Biochemist: A binder has to compete with water for a site's polar groups while fitting against its greasy ones. Here that site lies on the THUMP domain of a probable tRNA sulfurtransferase from Anoxybacillus flavithermus.

The target is: HPVIEKLQEVFGIQSLSLALKTESDLQKIKEATLFFVKQFPYEGKTFKISARRADKQFPITTNELNYELGSYVLKNTTGLTVDVHHPDIDVRVEVRKEGTYITAYD

The starting 74-residue minibinder is: SLLARLEALRPELIRLYEQARRGRRVTVTFPLGDGELVFHASMRPGPISPRMRRRIERVDALARRFVEAYERAQ

This is the structural model for those sequences.
Amino acid sequence: HPVIEKLQEVFGIQSLSLALKTESDLQKIKEATLFFVKQFPYEGKTFKISARRADKQFPITTNELNYELGSYVLKNTTGLTVDVHHPDIDVRVEVRKEGTYITAYD
Amino acid sequence: SLLARLEALRPELIRLYEQARRGRRVTVTFPLGDGELVFHASMRPGPISPRMRRRIERVDALARRFVEAYERAQ
């Protein structure tokens, strides 16, 4: 049954979403995260990075990943600040063995 | 061009949204450099609301911005 086969495909949990997928390598994740953020009118706004490691073998901790991604975005933009409670741009990063998925909401 | 290839996906994206209306979960990928744009849809049966139409338009606009930004970096 084709319907059953399609129901076995698993990616994402949102009803309708767009993600940027990249290799699960820290530098590639930094670059992809920055690229995603720069597609929004970000100047004068706030952001938050929420990283999750589904791949527990990824070589840095979740806290280190949040710091590395946040600092990379700050260093490469102007007019962004961090707001962990009510961000204008909410960036979510999920690190998996097959790749890292980056989504953002404004 | 990459924009022309993205526009060529439009019929497949329409079919994706039609399948999502029938209660399916679908994923479509579009290569972009050494990574991918990933479109994921999961919807319950029923008509597409004005809110969902606006979300589809926002997702399409964001995908075009990614492709345009990638082409500028070439």
């Amino acid at each position: 049954h084709p319907v059953i086969e399609k129901l076995q495909e698993v990616f994402g949990i949102q009803s309708l979403s767009l993600a940027l997928k990249t290799e699960s390598d820290l530098q590639k994740i930094k670059e992809a995260t920055l690229f995603f953020v720069k597609q929004f009118p970000y100047e004068g706004k706030t952001f938050k990075i929420s990283a999750r490691r589904a791949d527990k073998q990824f070589p840095i901790t979740t806290n280190e990943l949040n710091y590395e991604l946040g600092s990379y975005v700050l260093k490469n933009t102007t007019g962004l600040t961090v707001d962990v409670h009510h961000p204008d741009i909410d960036v979510r990063v999920e690190v998996r063995k097959e790749g890292t998925y980056i989504t953002a909401y404004d | 061009s990459l924009l022309a290839r993205l526009e060529a996906l439009r019929p497949e994206l329409i079919r994706l949204y039609e399948q999502a209306r029938r209660g399916r979960r679908v994923t479509v990928t579009f290569p972009l450099g050494d990574g991918e744009l990933v479109f994921h849809a999961s919807m319950r049966p029923g008509p597409i609301s004005p809110r969902m139409r606006r979300r589809i338009e926002r997702v399409d606009a964001l995908a075009r911005r990614f492709v345009e930004a990638y082409e500028r970096a070439q």

Structural biologist: All the structures and outcomes we discuss are computed predictions, untested by experiment.

Biochemist: What do the binder swaps Arg25Glu and Phe66Asp do together?

Structural biologist: Arg25 has no steady partner, while Phe66, in the second helix, rests against target Leu18, Phe35, Phe36 and Gln39. The mutant ranks far lower and cannot be placed reliably. Burying a carboxylate in that greasy patch is probably costly, though either swap could contribute.

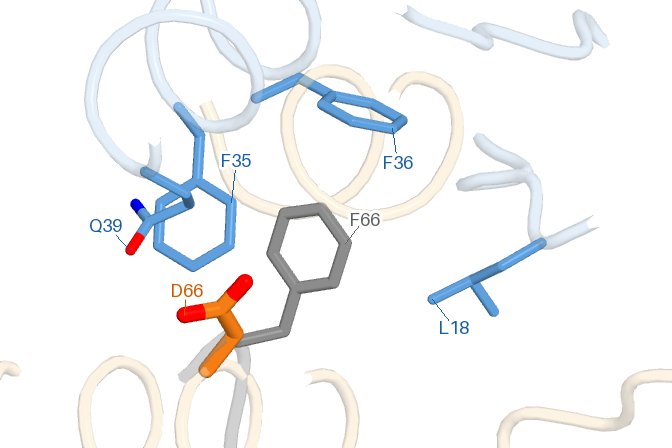
Phe66Asp is shown on the earlier pose beside target Leu18, Phe35, Phe36 and Gln39, with the old side chain gray, the new orange and target residues blue. Each close-up shows one of several predicted models, with close polar atoms joined by dashes; the text counts only contacts that most of the models share.

Biochemist: And Gly23Met?

Structural biologist: This loop glycine makes no lasting contact. Predicted affinity is lower. Methionine finds no partner either, although binder Tyr17 gains target Phe11. Perhaps the loop needs glycine's flexibility.

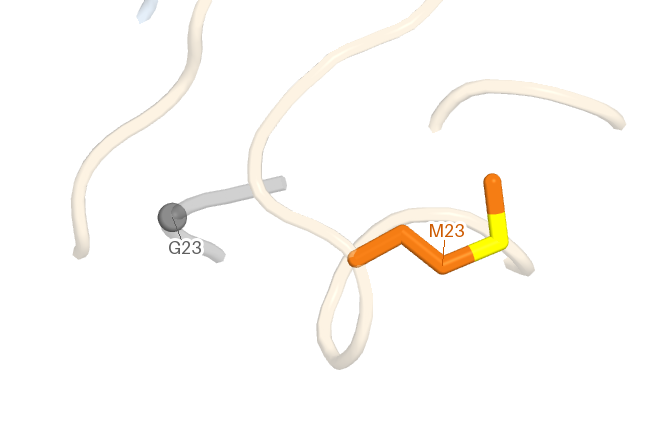
Gly23Met is shown with no target residue near enough to draw.

Biochemist: What about Ala41Glu with Tyr70His?

Structural biologist: Ala41, in the second strand, grazes target Ser15 and Leu16; helical Tyr70 brushes target Phe35. The modelled interface improves greatly, making this the running best. The binder shifts, Glu41 lies against target Leu16, and His70 has no steady contact. Glutamate's methylenes may cover leucine where alanine falls short, but this pair alone cannot assign credit.

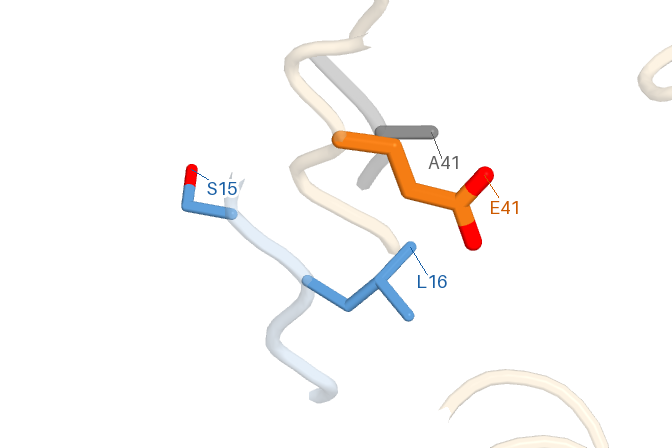
Ala41Glu is shown with target Ser15 and Leu16.

Biochemist: From there, what about His40Ala with Glu41Ala?

Structural biologist: His40 pairs backbones with target Ser17, next to Glu41's contact with target Leu16. This mutant is predicted to bind far worse. The pairing survives in a shifted pose, but Ala41 only skims the target, and binder Met52 loses target Leu16. Uncovering that leucine may be the cost.

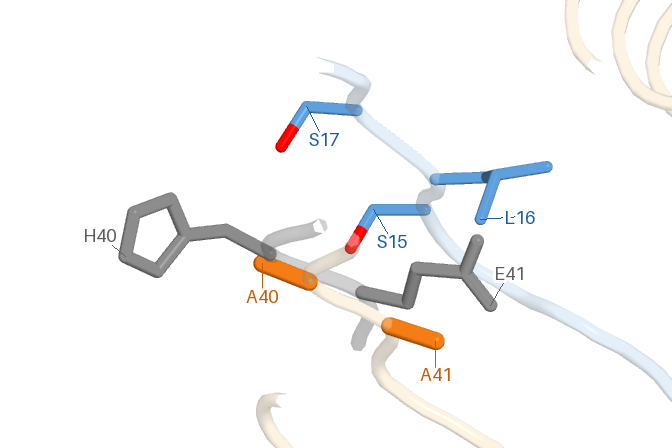
His40Ala and Glu41Ala appear with target Ser15, Leu16 and Ser17.

Biochemist: How do Val28Ala and Ala63Gln fare?

Structural biologist: Val28, in the first strand, lightly touches target Pro2, Val3 and Ile4; helical Ala63 grazes target Leu18. The pair ranks far lower, with no dependable binding arrangement. Alanine may weaken the strand, or glutamine may crowd the helix.

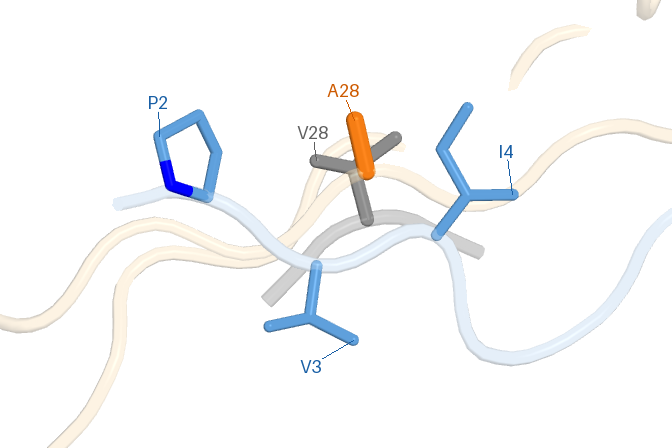
Val28Ala is shown on the earlier pose with target Pro2, Val3 and Ile4.

Biochemist: And His40Ala alone?

Structural biologist: His40 has that backbone hydrogen bond to target Ser17. Predicted affinity is much lower. Alanine keeps the bond, but the binder moves and its Met52 again leaves target Leu16. The side chain seems to help set the pose, though the contacts don't show how.

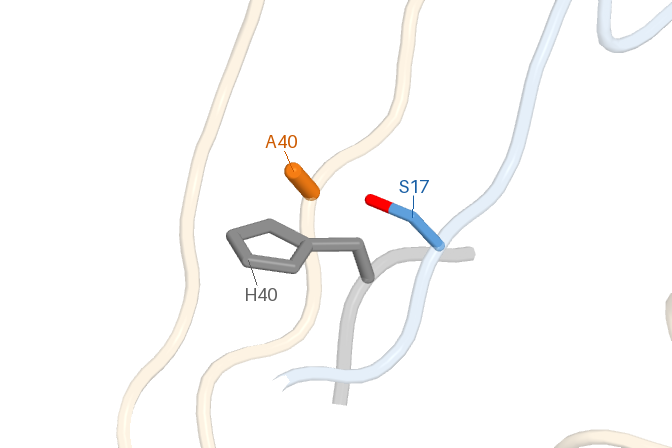
His40Ala is shown beside target Ser17.

Biochemist: What happens with Arg24Glu and Met52Ala?

Structural biologist: First-strand Arg24 leans on target Leu7, and helical Met52 on target Gln14 and Leu16. The modelled interface deteriorates sharply, leaving no trustworthy pose. Lost methionine packing, the charge reversal or both could be responsible.

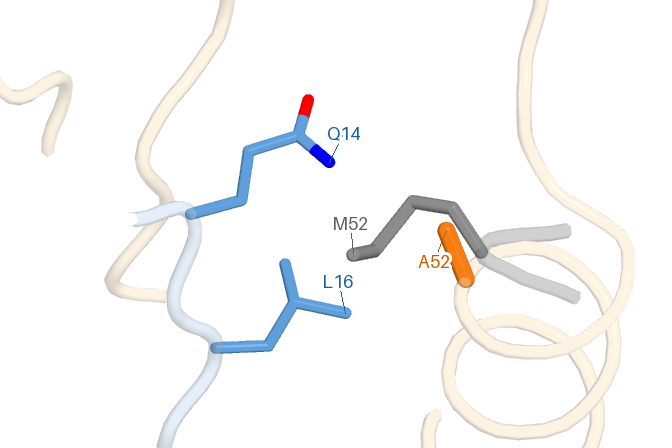
Met52Ala is shown on the earlier pose with target Gln14 and Leu16.

Biochemist: And Gly35Arg?

Structural biologist: Gly35, in the second strand, just reaches target Lys21. The mutant is predicted to bind better and becomes the running best. Arginine stretches across target Leu20, Ala32 and Phe35. No salt bridge appears, so the benefit probably comes from its long side chain covering nonpolar surface.

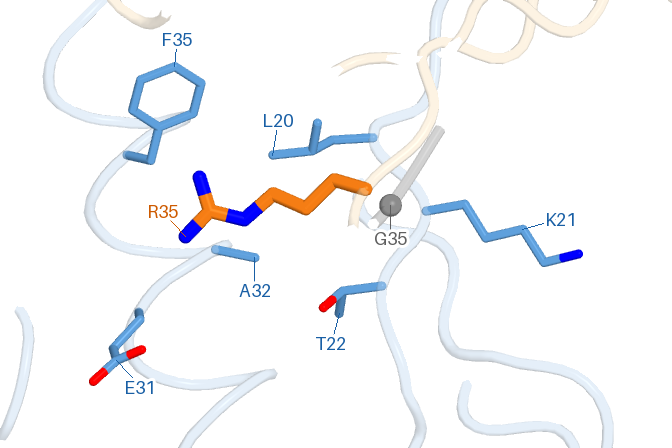
Gly35Arg appears with target Leu20, Lys21, Thr22, Glu31, Ala32 and Phe35.

Biochemist: What about Arg24Glu with Phe66Met?

Structural biologist: Arg24 meets target Leu7, and Phe66 meets target Leu18, Phe35, Phe36 and Gln39. This one ranks lower. In a shifted pose, Glu24 has no steady partner, and Met66 keeps only the two phenylalanines. Methionine plausibly replaces the ring only partly, but the swaps' effects aren't separated.

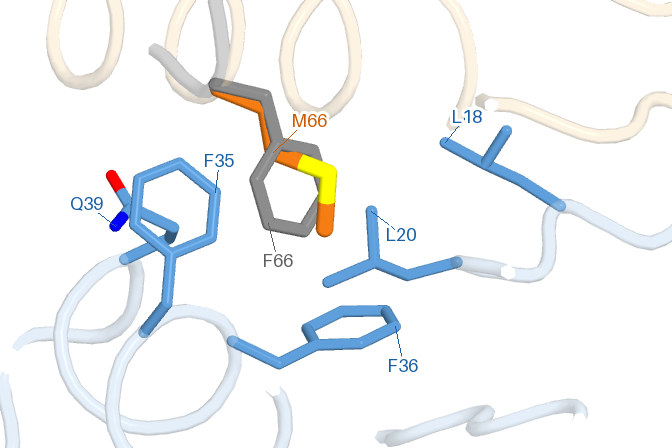
Phe66Met appears with target Leu18, Leu20, Phe35, Phe36 and Gln39.

Biochemist: And Asp34Asn with Ser42Arg?

Structural biologist: Loop residue Asp34 forms a salt bridge with target Lys28; second-strand Ser42 pairs backbones with target Ser15. Predicted affinity falls steeply. Neutral Asn34 loses the bridge. Arg42 bonds to the backbone of target Gln14 and Ser15, but the binder shifts, separating its Arg22 and Gly23 from target Glu9 and Val10. Those losses probably outweigh the added bond.

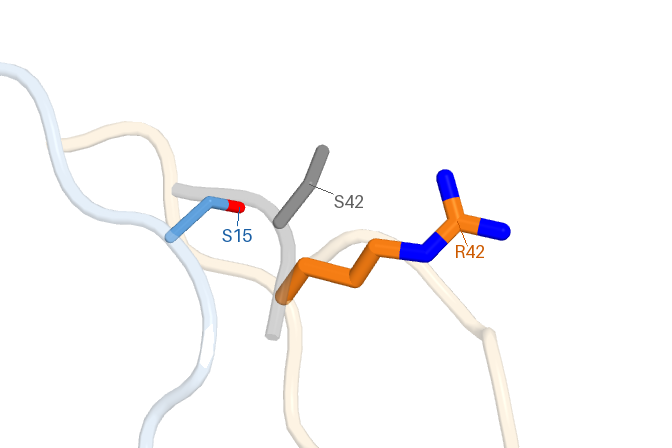
Ser42Arg is shown beside target Ser15.

Biochemist: What does Arg22Tyr do?

Structural biologist: Arg22, in a loop, lies along target Glu9 and pairs with its charge. The modelled interface deteriorates greatly. Tyrosine merely brushes target Phe11, and the binder's first strand loses contacts with target Glu5, Lys6 and Leu7. Holding that Glu9 may help keep the strand seated.

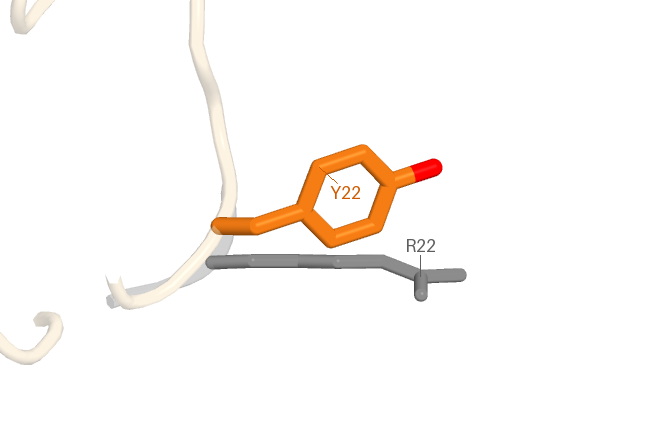
Arg22Tyr is shown with no target residue near enough to draw.

Biochemist: And Glu41Ala by itself?

Structural biologist: Glu41 rests on target Leu16. Reverting it ranks far lower. Alanine hardly reaches the leucine, the pose shifts, and binder Arg22 and Gly23 lose their partners. This isolates glutamate's value, which appears to lie in packing, since it forms no salt bridge with the target.

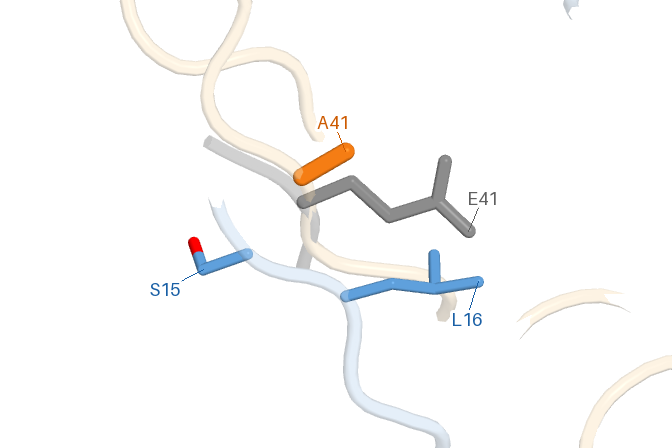
Glu41Ala is shown with target Ser15 and Leu16.

Biochemist: How about Ala63Phe?

Structural biologist: Ala63 sits at the fringe of target Leu18. The mutant is predicted to bind much worse. Phenylalanine still only grazes that leucine, while the binder moves and its loop lets go of target Glu9 and Val10. Taken with the glutamine mutant, this suggests there is little room here.

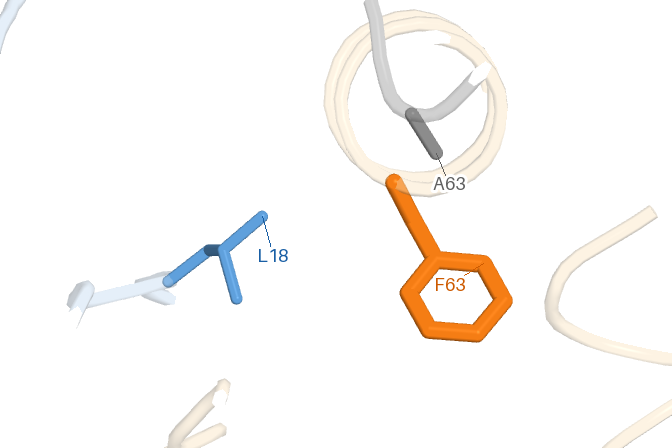
Ala63Phe is shown beside target Leu18.

Biochemist: And Arg25Pro?

Structural biologist: In the running best, first-strand Arg25 pairs backbones with target Gln8 and lies against target Val10. Predicted affinity is far lower. Both contacts vanish, and the neighboring binder loop loses its hold as the pose shifts. Proline lacks an amide hydrogen and fits strands poorly, which likely disrupts the pairing.

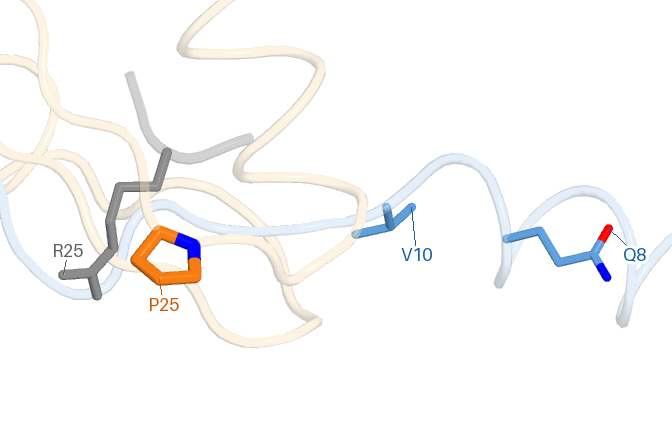
Arg25Pro is shown with target Gln8 and Val10.

Biochemist: What about Arg22Ile with Ser42His?

Structural biologist: Arg22 has its salt bridge to target Glu9, and Ser42 its backbone bond to target Ser15. The ranking is essentially unchanged, so the running best stays. Ile22 hydrogen-bonds through its backbone to target Glu9 and nestles against target Glu9, Val10 and Phe11. His42 keeps the pairing and adds bonds to the backbone of target Val10 and Ile13. These gains may offset losing the bridge and contacts with target Glu5, Lys6 and Leu16.

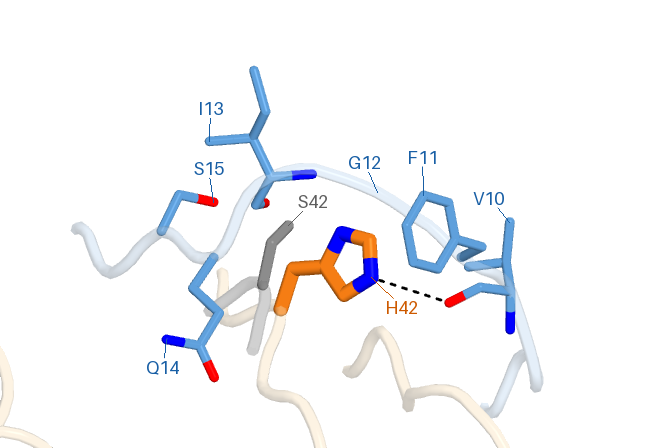
Ser42His appears with target residues Val10 through Ser15.

Biochemist: And His40Asp?

Structural biologist: His40 pairs with target Ser17. Predicted affinity is about level, and the swap is not kept. Aspartate preserves the pairing and adds another hydrogen bond to that serine. Given alanine's result, a polar side chain may matter more than the ring.

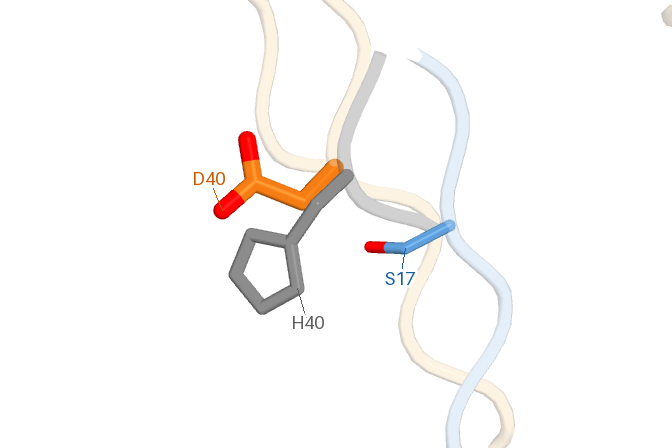
His40Asp is shown beside target Ser17.

Biochemist: Which design is best overall?

Structural biologist: The one carrying Gly35Arg, Ala41Glu and Tyr70His. It ranks far higher than the start, with a confidently modelled interface.

Its sequence is: SLLARLEALRPELIRLYEQARRGRRVTVTFPLGDRELVFHESMRPGPISPRMRRRIERVDALARRFVEAHERAQ

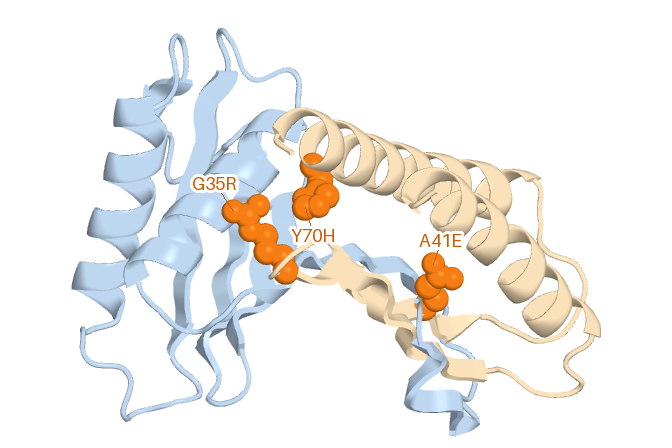
The final complex shows the target in pale blue and the binder in pale orange, with side chains changed from the start as orange spheres.

Biochemist: So what does this target want from a binder?

Structural biologist: The predictions favor two binder strands pairing with target backbone, along Val3 to Gln8 and Ser15 to Lys21, while side chains cover the nonpolar surface. That means binder Glu41 and probably Met52 against target Leu16, a long residue like binder Arg35 over target Leu20, Ala32 and Phe35, and probably an aromatic at binder position 66.

They also favor keeping the binder's flexible Gly23, small Ala63, and histidine or aspartate at 40. Binder Arg22 and Asp34 supply salt bridges, although Ile22 is tolerated alongside His42. They argue against proline at binder position 25, tyrosine at 22, alanine at 40 or 41, bulk at 63 and, less certainly, charge at 66.